How does a small protein grip a surface where greasy and charged groups lie side by side? The target, a DNA-binding protein, poses this problem: its site mixes aromatic rings and other nonpolar side chains with arginines and exposed backbone, and any polar group that loses its water needs a new partner.

Target sequence: MSLDTFGQPCGTPRWRMVHPHRQRVTMALLRCQVCTVQLKRTDGILFLETAGEEGYDGPVKTAQPPVCLEHARMAAGRCPRFRARGHVALLATRFPLYGVIGHAYQWSANGLQALSDMDSPIPYRHPQIGMFLASQLVRELREYKVVNLDDLVPAA

Starting minibinder, 87 residues: MPLYLSKDTRLITIIAYDDDDDAVGLIQVLYDKNGKIISSLDVLDDDKKARFEVYEFDPKTNKSVKIGEFDNLTSKEVLAEVRKLVK

Structure prediction before any mutation:
């Protein structure tokens, strides 16, 4: 059973590691994680997160790729994870790539071998970044507004 | 990708930066002993130019070593330069 079931905001249990490639592409190129459209809003890039107990204050590290407004609204209303925990919509204006989630490598008798998935992101500037094989890309939302999705207008 | 790699496998990590020195992309390539690509990940806009830092994992020291730096290249151009380094 894969621990890397990552996918659509309303994803099913059947979403697989094919989604790690989708996660990397949508995160890197700023495309909607649902429909892959290139995101071009002038007021920022929209990210969804589950509602946290302590709210959002300060930078946010996320492996959830961005989302267009149409699919953000759909996910907020229909995704089981957001229905269970609530959602927060973040309209980010500064969101550099931060690092990766992936496997550390180690020597083995048969060559380099991945040890295990890392739970914490490894920043790009980590001195040993070259020993990690990325499965997911992580962005840091450094500047953002918490928004109500109903208040946003479509990009034009 | 694959969990098992031979001792002759080379892991190259290439990080793209924009003019503000923010990371904007990642390329990872696994090469076999003959310089043939076994696996690659390329998550950067093909047409966009960037500054690249190139690292290779050195299994003898268990450390990542910077082996190159290139400016004002596309992802295709930096990959061509890296192939020269790994030959």

Every structure and binding outcome here is computed, and none is measured. Each trial makes one swap in the reference, the best design so far, and only a swap that improves predicted binding is carried forward.

## Trial 1: Asp21

What happens when we change the binder's aspartate 21 to glutamate? Predicted binding is unchanged. Either loop residue forms a salt bridge with the target's Arg125 and hydrogen-bonds to it through the backbone, so the extra reach seems to add nothing.

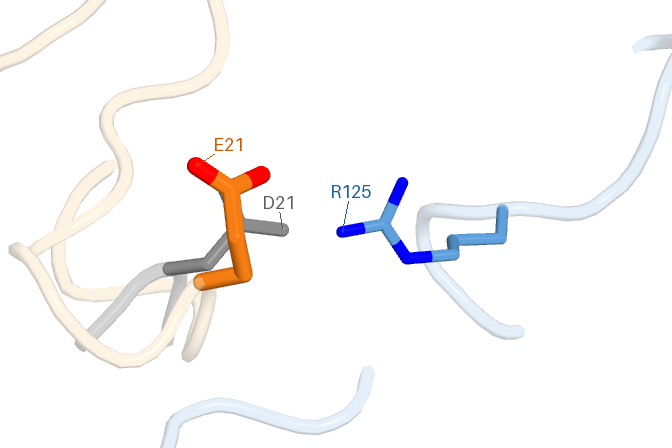
Aspartate 21 to glutamate beside Arg125, with the old side chain gray, the new one orange and target residues blue. Throughout, dashed lines are the polar contacts of just the one model drawn; only those that persist from model to model count as bonds in the text.

## Trial 2: Leu3

What does a ring do in the binder's first loop, with leucine 3 to phenylalanine? Predicted binding stays level. Leucine rests against the target's Ala114 and pairs with its backbone, whereas phenylalanine only grazes target residues Tyr105, Leu112 and Leu133. The binder's Leu5 also leaves Tyr105, yet these losses carry no evident cost.

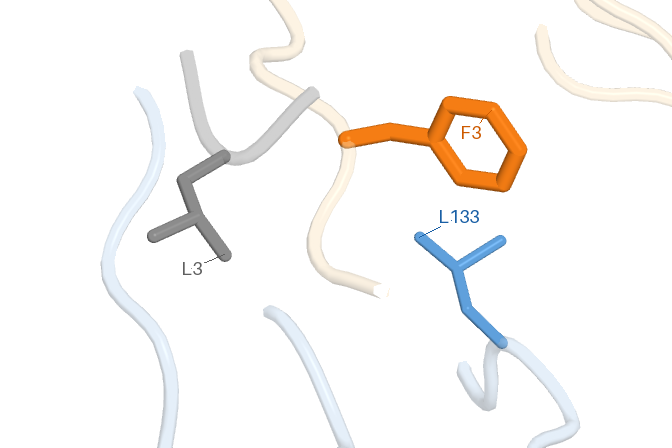
Leucine 3 to phenylalanine near the target's Leu133, with the old binder laid onto the new pose.

## Trial 3: Gln28

And a ring in the binder's second strand, glutamine 28 to phenylalanine? This swap is predicted to diminish binding. Glutamine hydrogen-bonds to the target's backbone at Phe132 and Ala134 while lying against Leu133. With phenylalanine, the binder cannot be placed reliably, so its new contacts are unknown. The likely trouble is that a ring cannot supply the amide's hydrogen bonds.

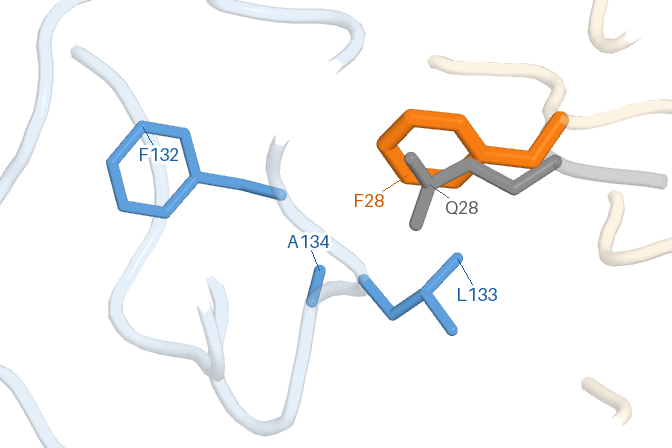
Glutamine 28 to phenylalanine, with the target's Phe132, Leu133 and Ala134.

## Trial 4: Leu3

How does leucine 3 to proline fare? Predicted binding is improved, and this becomes the reference. The backbone hydrogen bond and contact with the target's Ala114 disappear, and proline merely brushes the target's Tyr105 and Leu133, so contacts do not explain the gain. Phenylalanine also left Ala114, without benefit, which suggests that proline's restraint on the loop's shape may be what helps.

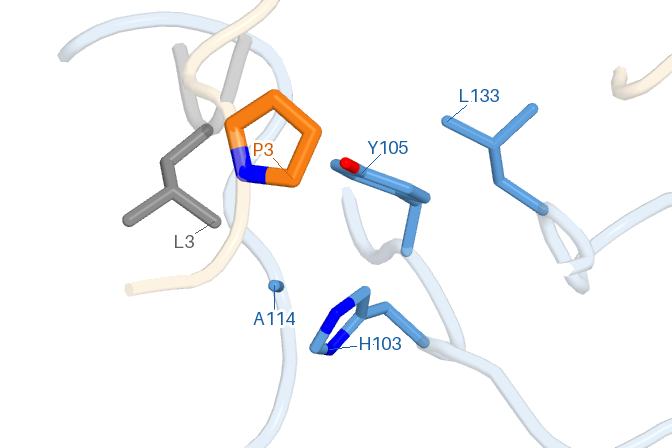
Leucine 3 to proline, with the target's His103, Tyr105, Ala114 and Leu133.

## Trial 5: Phe57

What about phenylalanine 57 to leucine, in the binder's fourth strand? The swap is predicted to boost binding and joins Pro3 in the reference. Phenylalanine touches the target's Tyr105, Leu112 and Met131. Leucine keeps Met131, meets the target's Gln106 and Trp107, and hydrogen-bonds to Trp107 through its own backbone. The target's Gln128 meanwhile gains a bond from the backbone of binder Asn62 and loses contact with binder Lys63. Perhaps a smaller nonpolar side chain lets the strand settle closer.

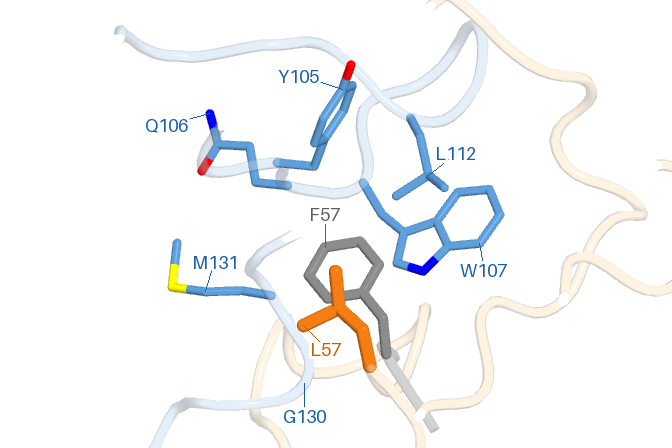
Phenylalanine 57 to leucine among the target's Tyr105, Gln106, Trp107, Leu112 and Met131.

## Trial 6: Asp22

Does length matter when we change aspartate 22 to glutamate? Predicted binding is about the same. The loop aspartate forms salt bridges with the target's Arg94 and Arg142 and leans on Pro96, while glutamate only skims Pro96. Backbone hydrogen bonds from the binder's Ala23 and Asn62 also vanish. A new contact between binder Thr9 and target Leu112 hardly explains why so much loss is tolerated.

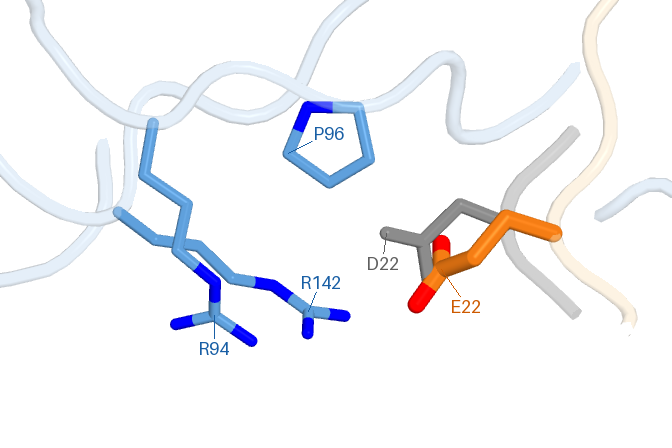
Aspartate 22 to glutamate, with the target's Arg94, Pro96 and Arg142.

## Trial 7: Leu5

What comes of a more flexible side chain, leucine 5 to methionine? Predicted binding holds steady. Both loop residues lie against the target's Leu112 and pair with it backbone to backbone, apparently doing the same job.

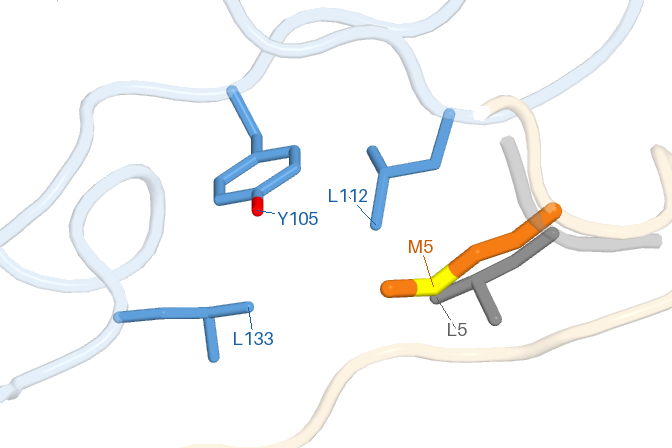
Leucine 5 to methionine near the target's Tyr105, Leu112 and Leu133.

## Trial 8: Pro59

What should we expect from proline 59 to tyrosine? It leaves predicted binding unchanged. This binder loop touches the target's Trp107 either way, and the aromatic ring finds no additional partner.

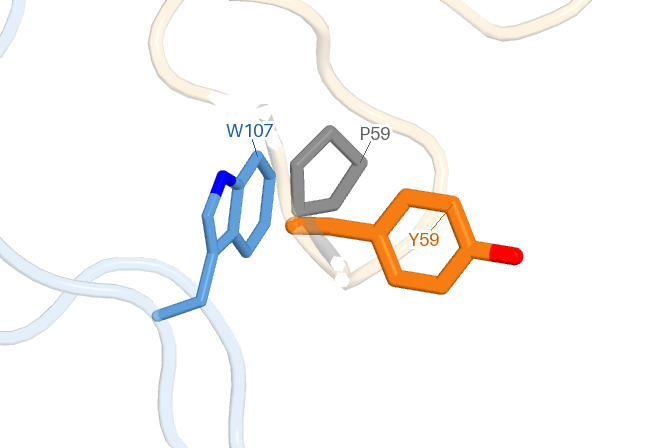
Proline 59 to tyrosine beside the target's Trp107.

## Trial 9: Leu30

Does trimming leucine 30 to valine register? Predicted binding is unaffected. Valine generally suits strands, but neither residue at this spot in the binder's second strand keeps a lasting contact with the target.

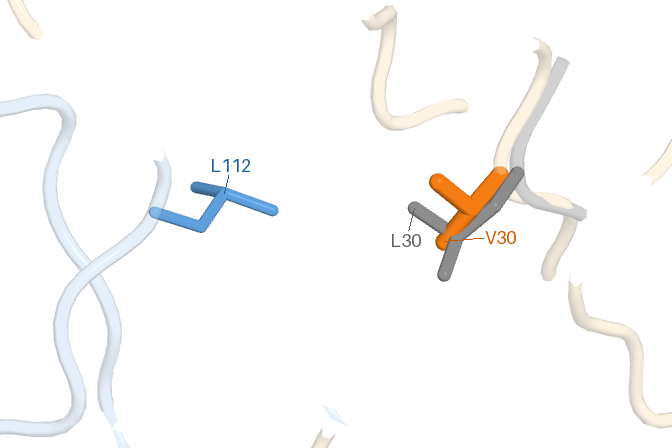
Leucine 30 to valine, with the target's Leu112.

## Trial 10: Asp22

What if we remove a charge, with aspartate 22 to tyrosine? Predicted binding is much as before. The salt bridges to the target's Arg94 and Arg142 give way to a hydrogen bond with Arg94, and contact with Pro96 remains. Binder Ala23 loses its backbone bond to target Leu97. As with glutamate, the salt bridges appear dispensable.

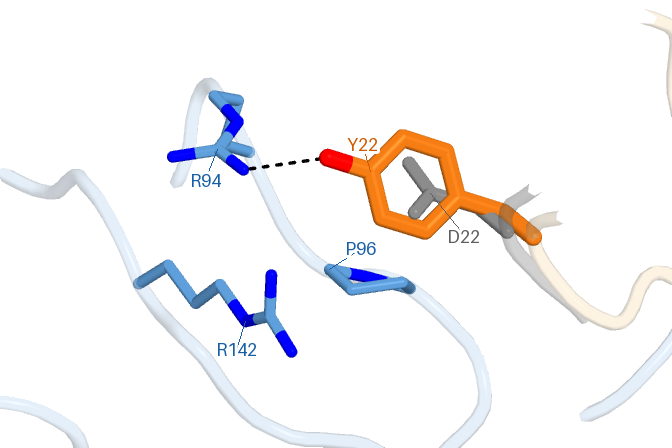
Aspartate 22 to tyrosine, with the target's Arg94, Pro96 and Arg142.

## Trial 11: Leu57

And if we add a charge, with leucine 57 to glutamate? Predicted binding is reduced, so leucine stays. Glutamate still touches the target's Trp107 and Met131, but the Gln106 contact and the backbone bond to Trp107 are gone. Binder Ser64 loses its backbone bond to target Gln128, although binder Pro3 gains contact with target Leu133. A carboxylate probably pays dearly for shedding water among these nonpolar neighbors.

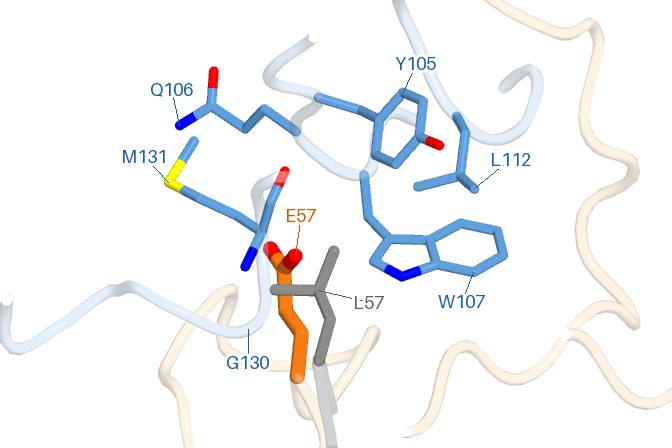
Leucine 57 to glutamate among the target's Tyr105, Gln106, Trp107, Leu112 and Met131.

## Trial 12: Leu26

How does the same chemistry play in the second strand, as leucine 26 to glutamate? Here predicted binding is unchanged. Glutamate preserves leucine's contact with the target's Tyr124 and adds a hydrogen bond to it, which may repay the cost of bringing a charge into the interface.

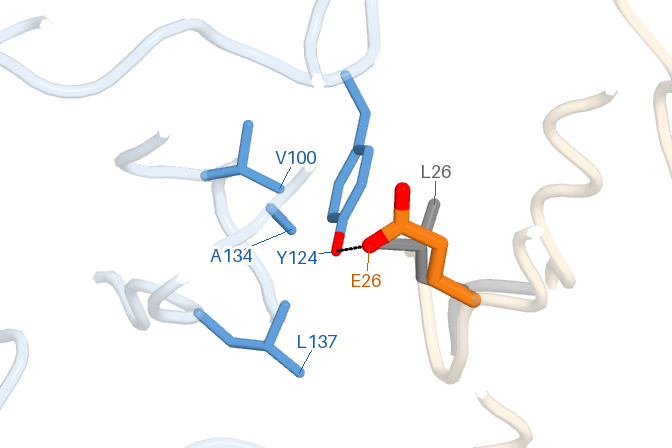
Leucine 26 to glutamate, with the target's Val100, Tyr124, Ala134 and Leu137.

## Trial 13: Leu26

What about leucine 26 to methionine? Again predicted binding stays level. Methionine keeps the target's Tyr124 and reaches its Val100, while binder Asn62 loses its backbone bond to target Gln128. Position 26 seems to accept quite different side chains.

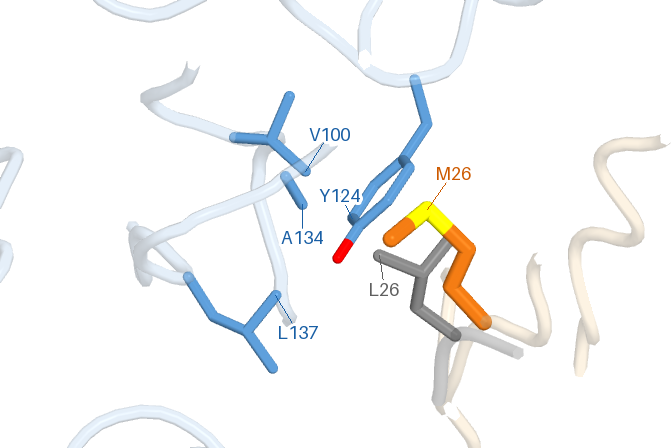
Leucine 26 to methionine, with the target's Val100, Tyr124, Ala134 and Leu137.

## Trial 14: Asp21

What follows from aspartate 21 to tyrosine? There is no real change in predicted binding. The salt bridge to the target's Arg125 goes, but the backbone hydrogen bond survives. Binder Leu26 leaves target Tyr124, and binder Asn62 loses its bond to target Gln128. The binder's Arg51 also no longer sits near Arg125, and relief of that repulsion may offset the losses.

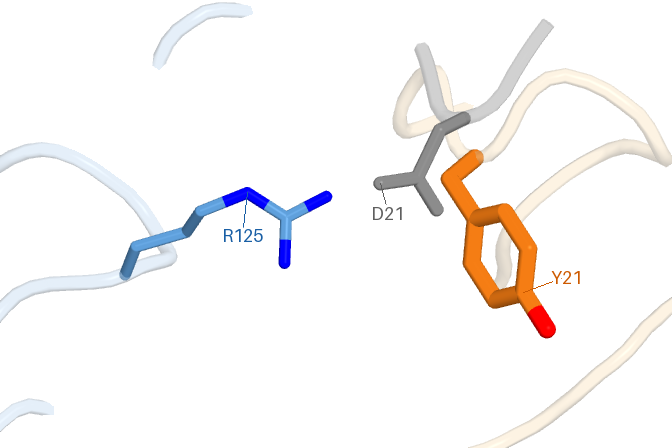
Aspartate 21 to tyrosine beside the target's Arg125.

## Trial 15: Ala23

What is a methyl group worth, if we change alanine 23 to glycine? Removing it is predicted to boost binding, and Gly23 enters the reference. This loop position keeps its backbone bond to the target's Leu97 but gives up nonpolar contact with Leu97 and Tyr124, and binder Asn62 loses its bond to target Gln128. These losses cannot explain the gain. Glycine may let the loop pair with the target's backbone under less strain.

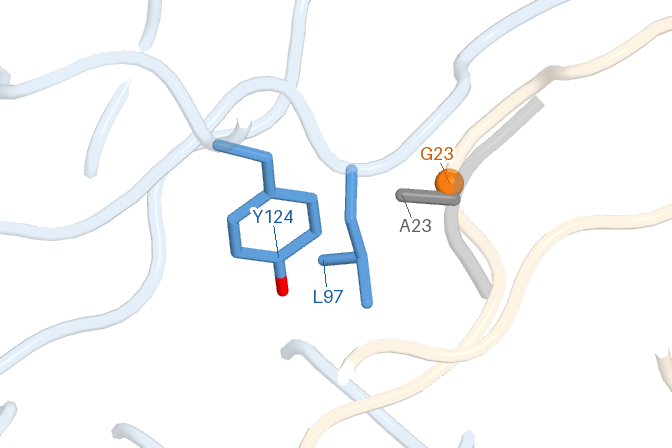
Alanine 23 to glycine, with the target's Leu97 and Tyr124.

## Trial 16: Arg51

Does the kind of positive group matter, with arginine 51 to lysine in the fourth strand? Predicted binding is unchanged. Arginine sits near the like charge of the target's Arg125, whereas lysine has no consistent target contact, and binder Val43 picks up target Val25. The repulsion is presumably mild.

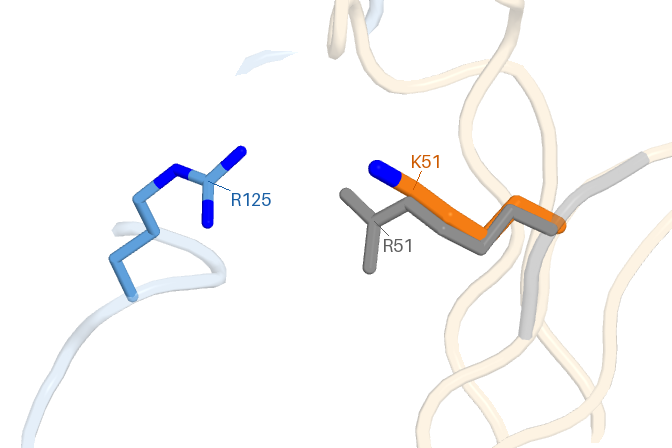
Arginine 51 to lysine, with the target's Arg125.

## What the target wants

The best design combines leucine 3 to proline, phenylalanine 57 to leucine and alanine 23 to glycine. Its predicted binding is greatly improved over the start, and its interface is modelled with confidence.

Final sequence: MPPYLSKDTRLITIIAYDDDDDGVGLIQVLYDKNGKIISSLDVLDDDKKARFEVYELDPKTNKSVKIGEFDNLTSKEVLAEVRKLVK

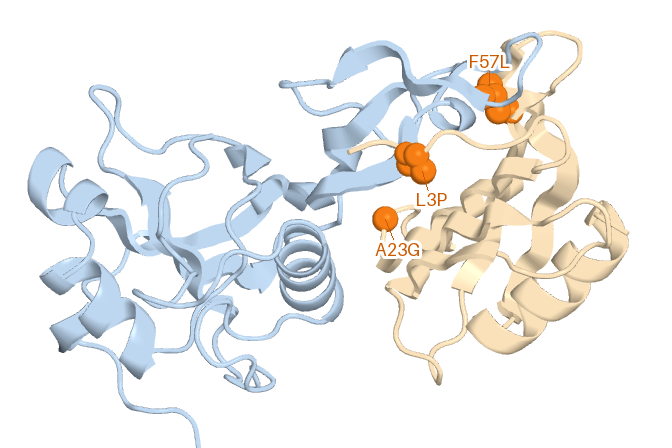
The final complex, with the target pale blue, the binder pale orange and the side chains that differ from the start as orange spheres.

The predictions favor a binder that satisfies the target's backbone while covering its nonpolar patches. Binder Gln28 bonds to the backbone of target Phe132 and Ala134, and binder Gly23 pairs with target Leu97. At binder position 57, leucine suits the target's Tyr105, Trp107 and Met131 better than phenylalanine or glutamate does. Proline is favored at position 3, possibly for loop shape. The binder's Leu11, Ile15, Leu41 and Val43 add nonpolar contact, though no trial tests them.

Binder positions 5, 21, 22, 26 and 59 tolerate the swaps tried, and the salt bridges at either 21 or 22 can go without predicted cost. What the predictions advise against is replacing the amide at 28 with a nonpolar ring, or putting a negative charge at 57.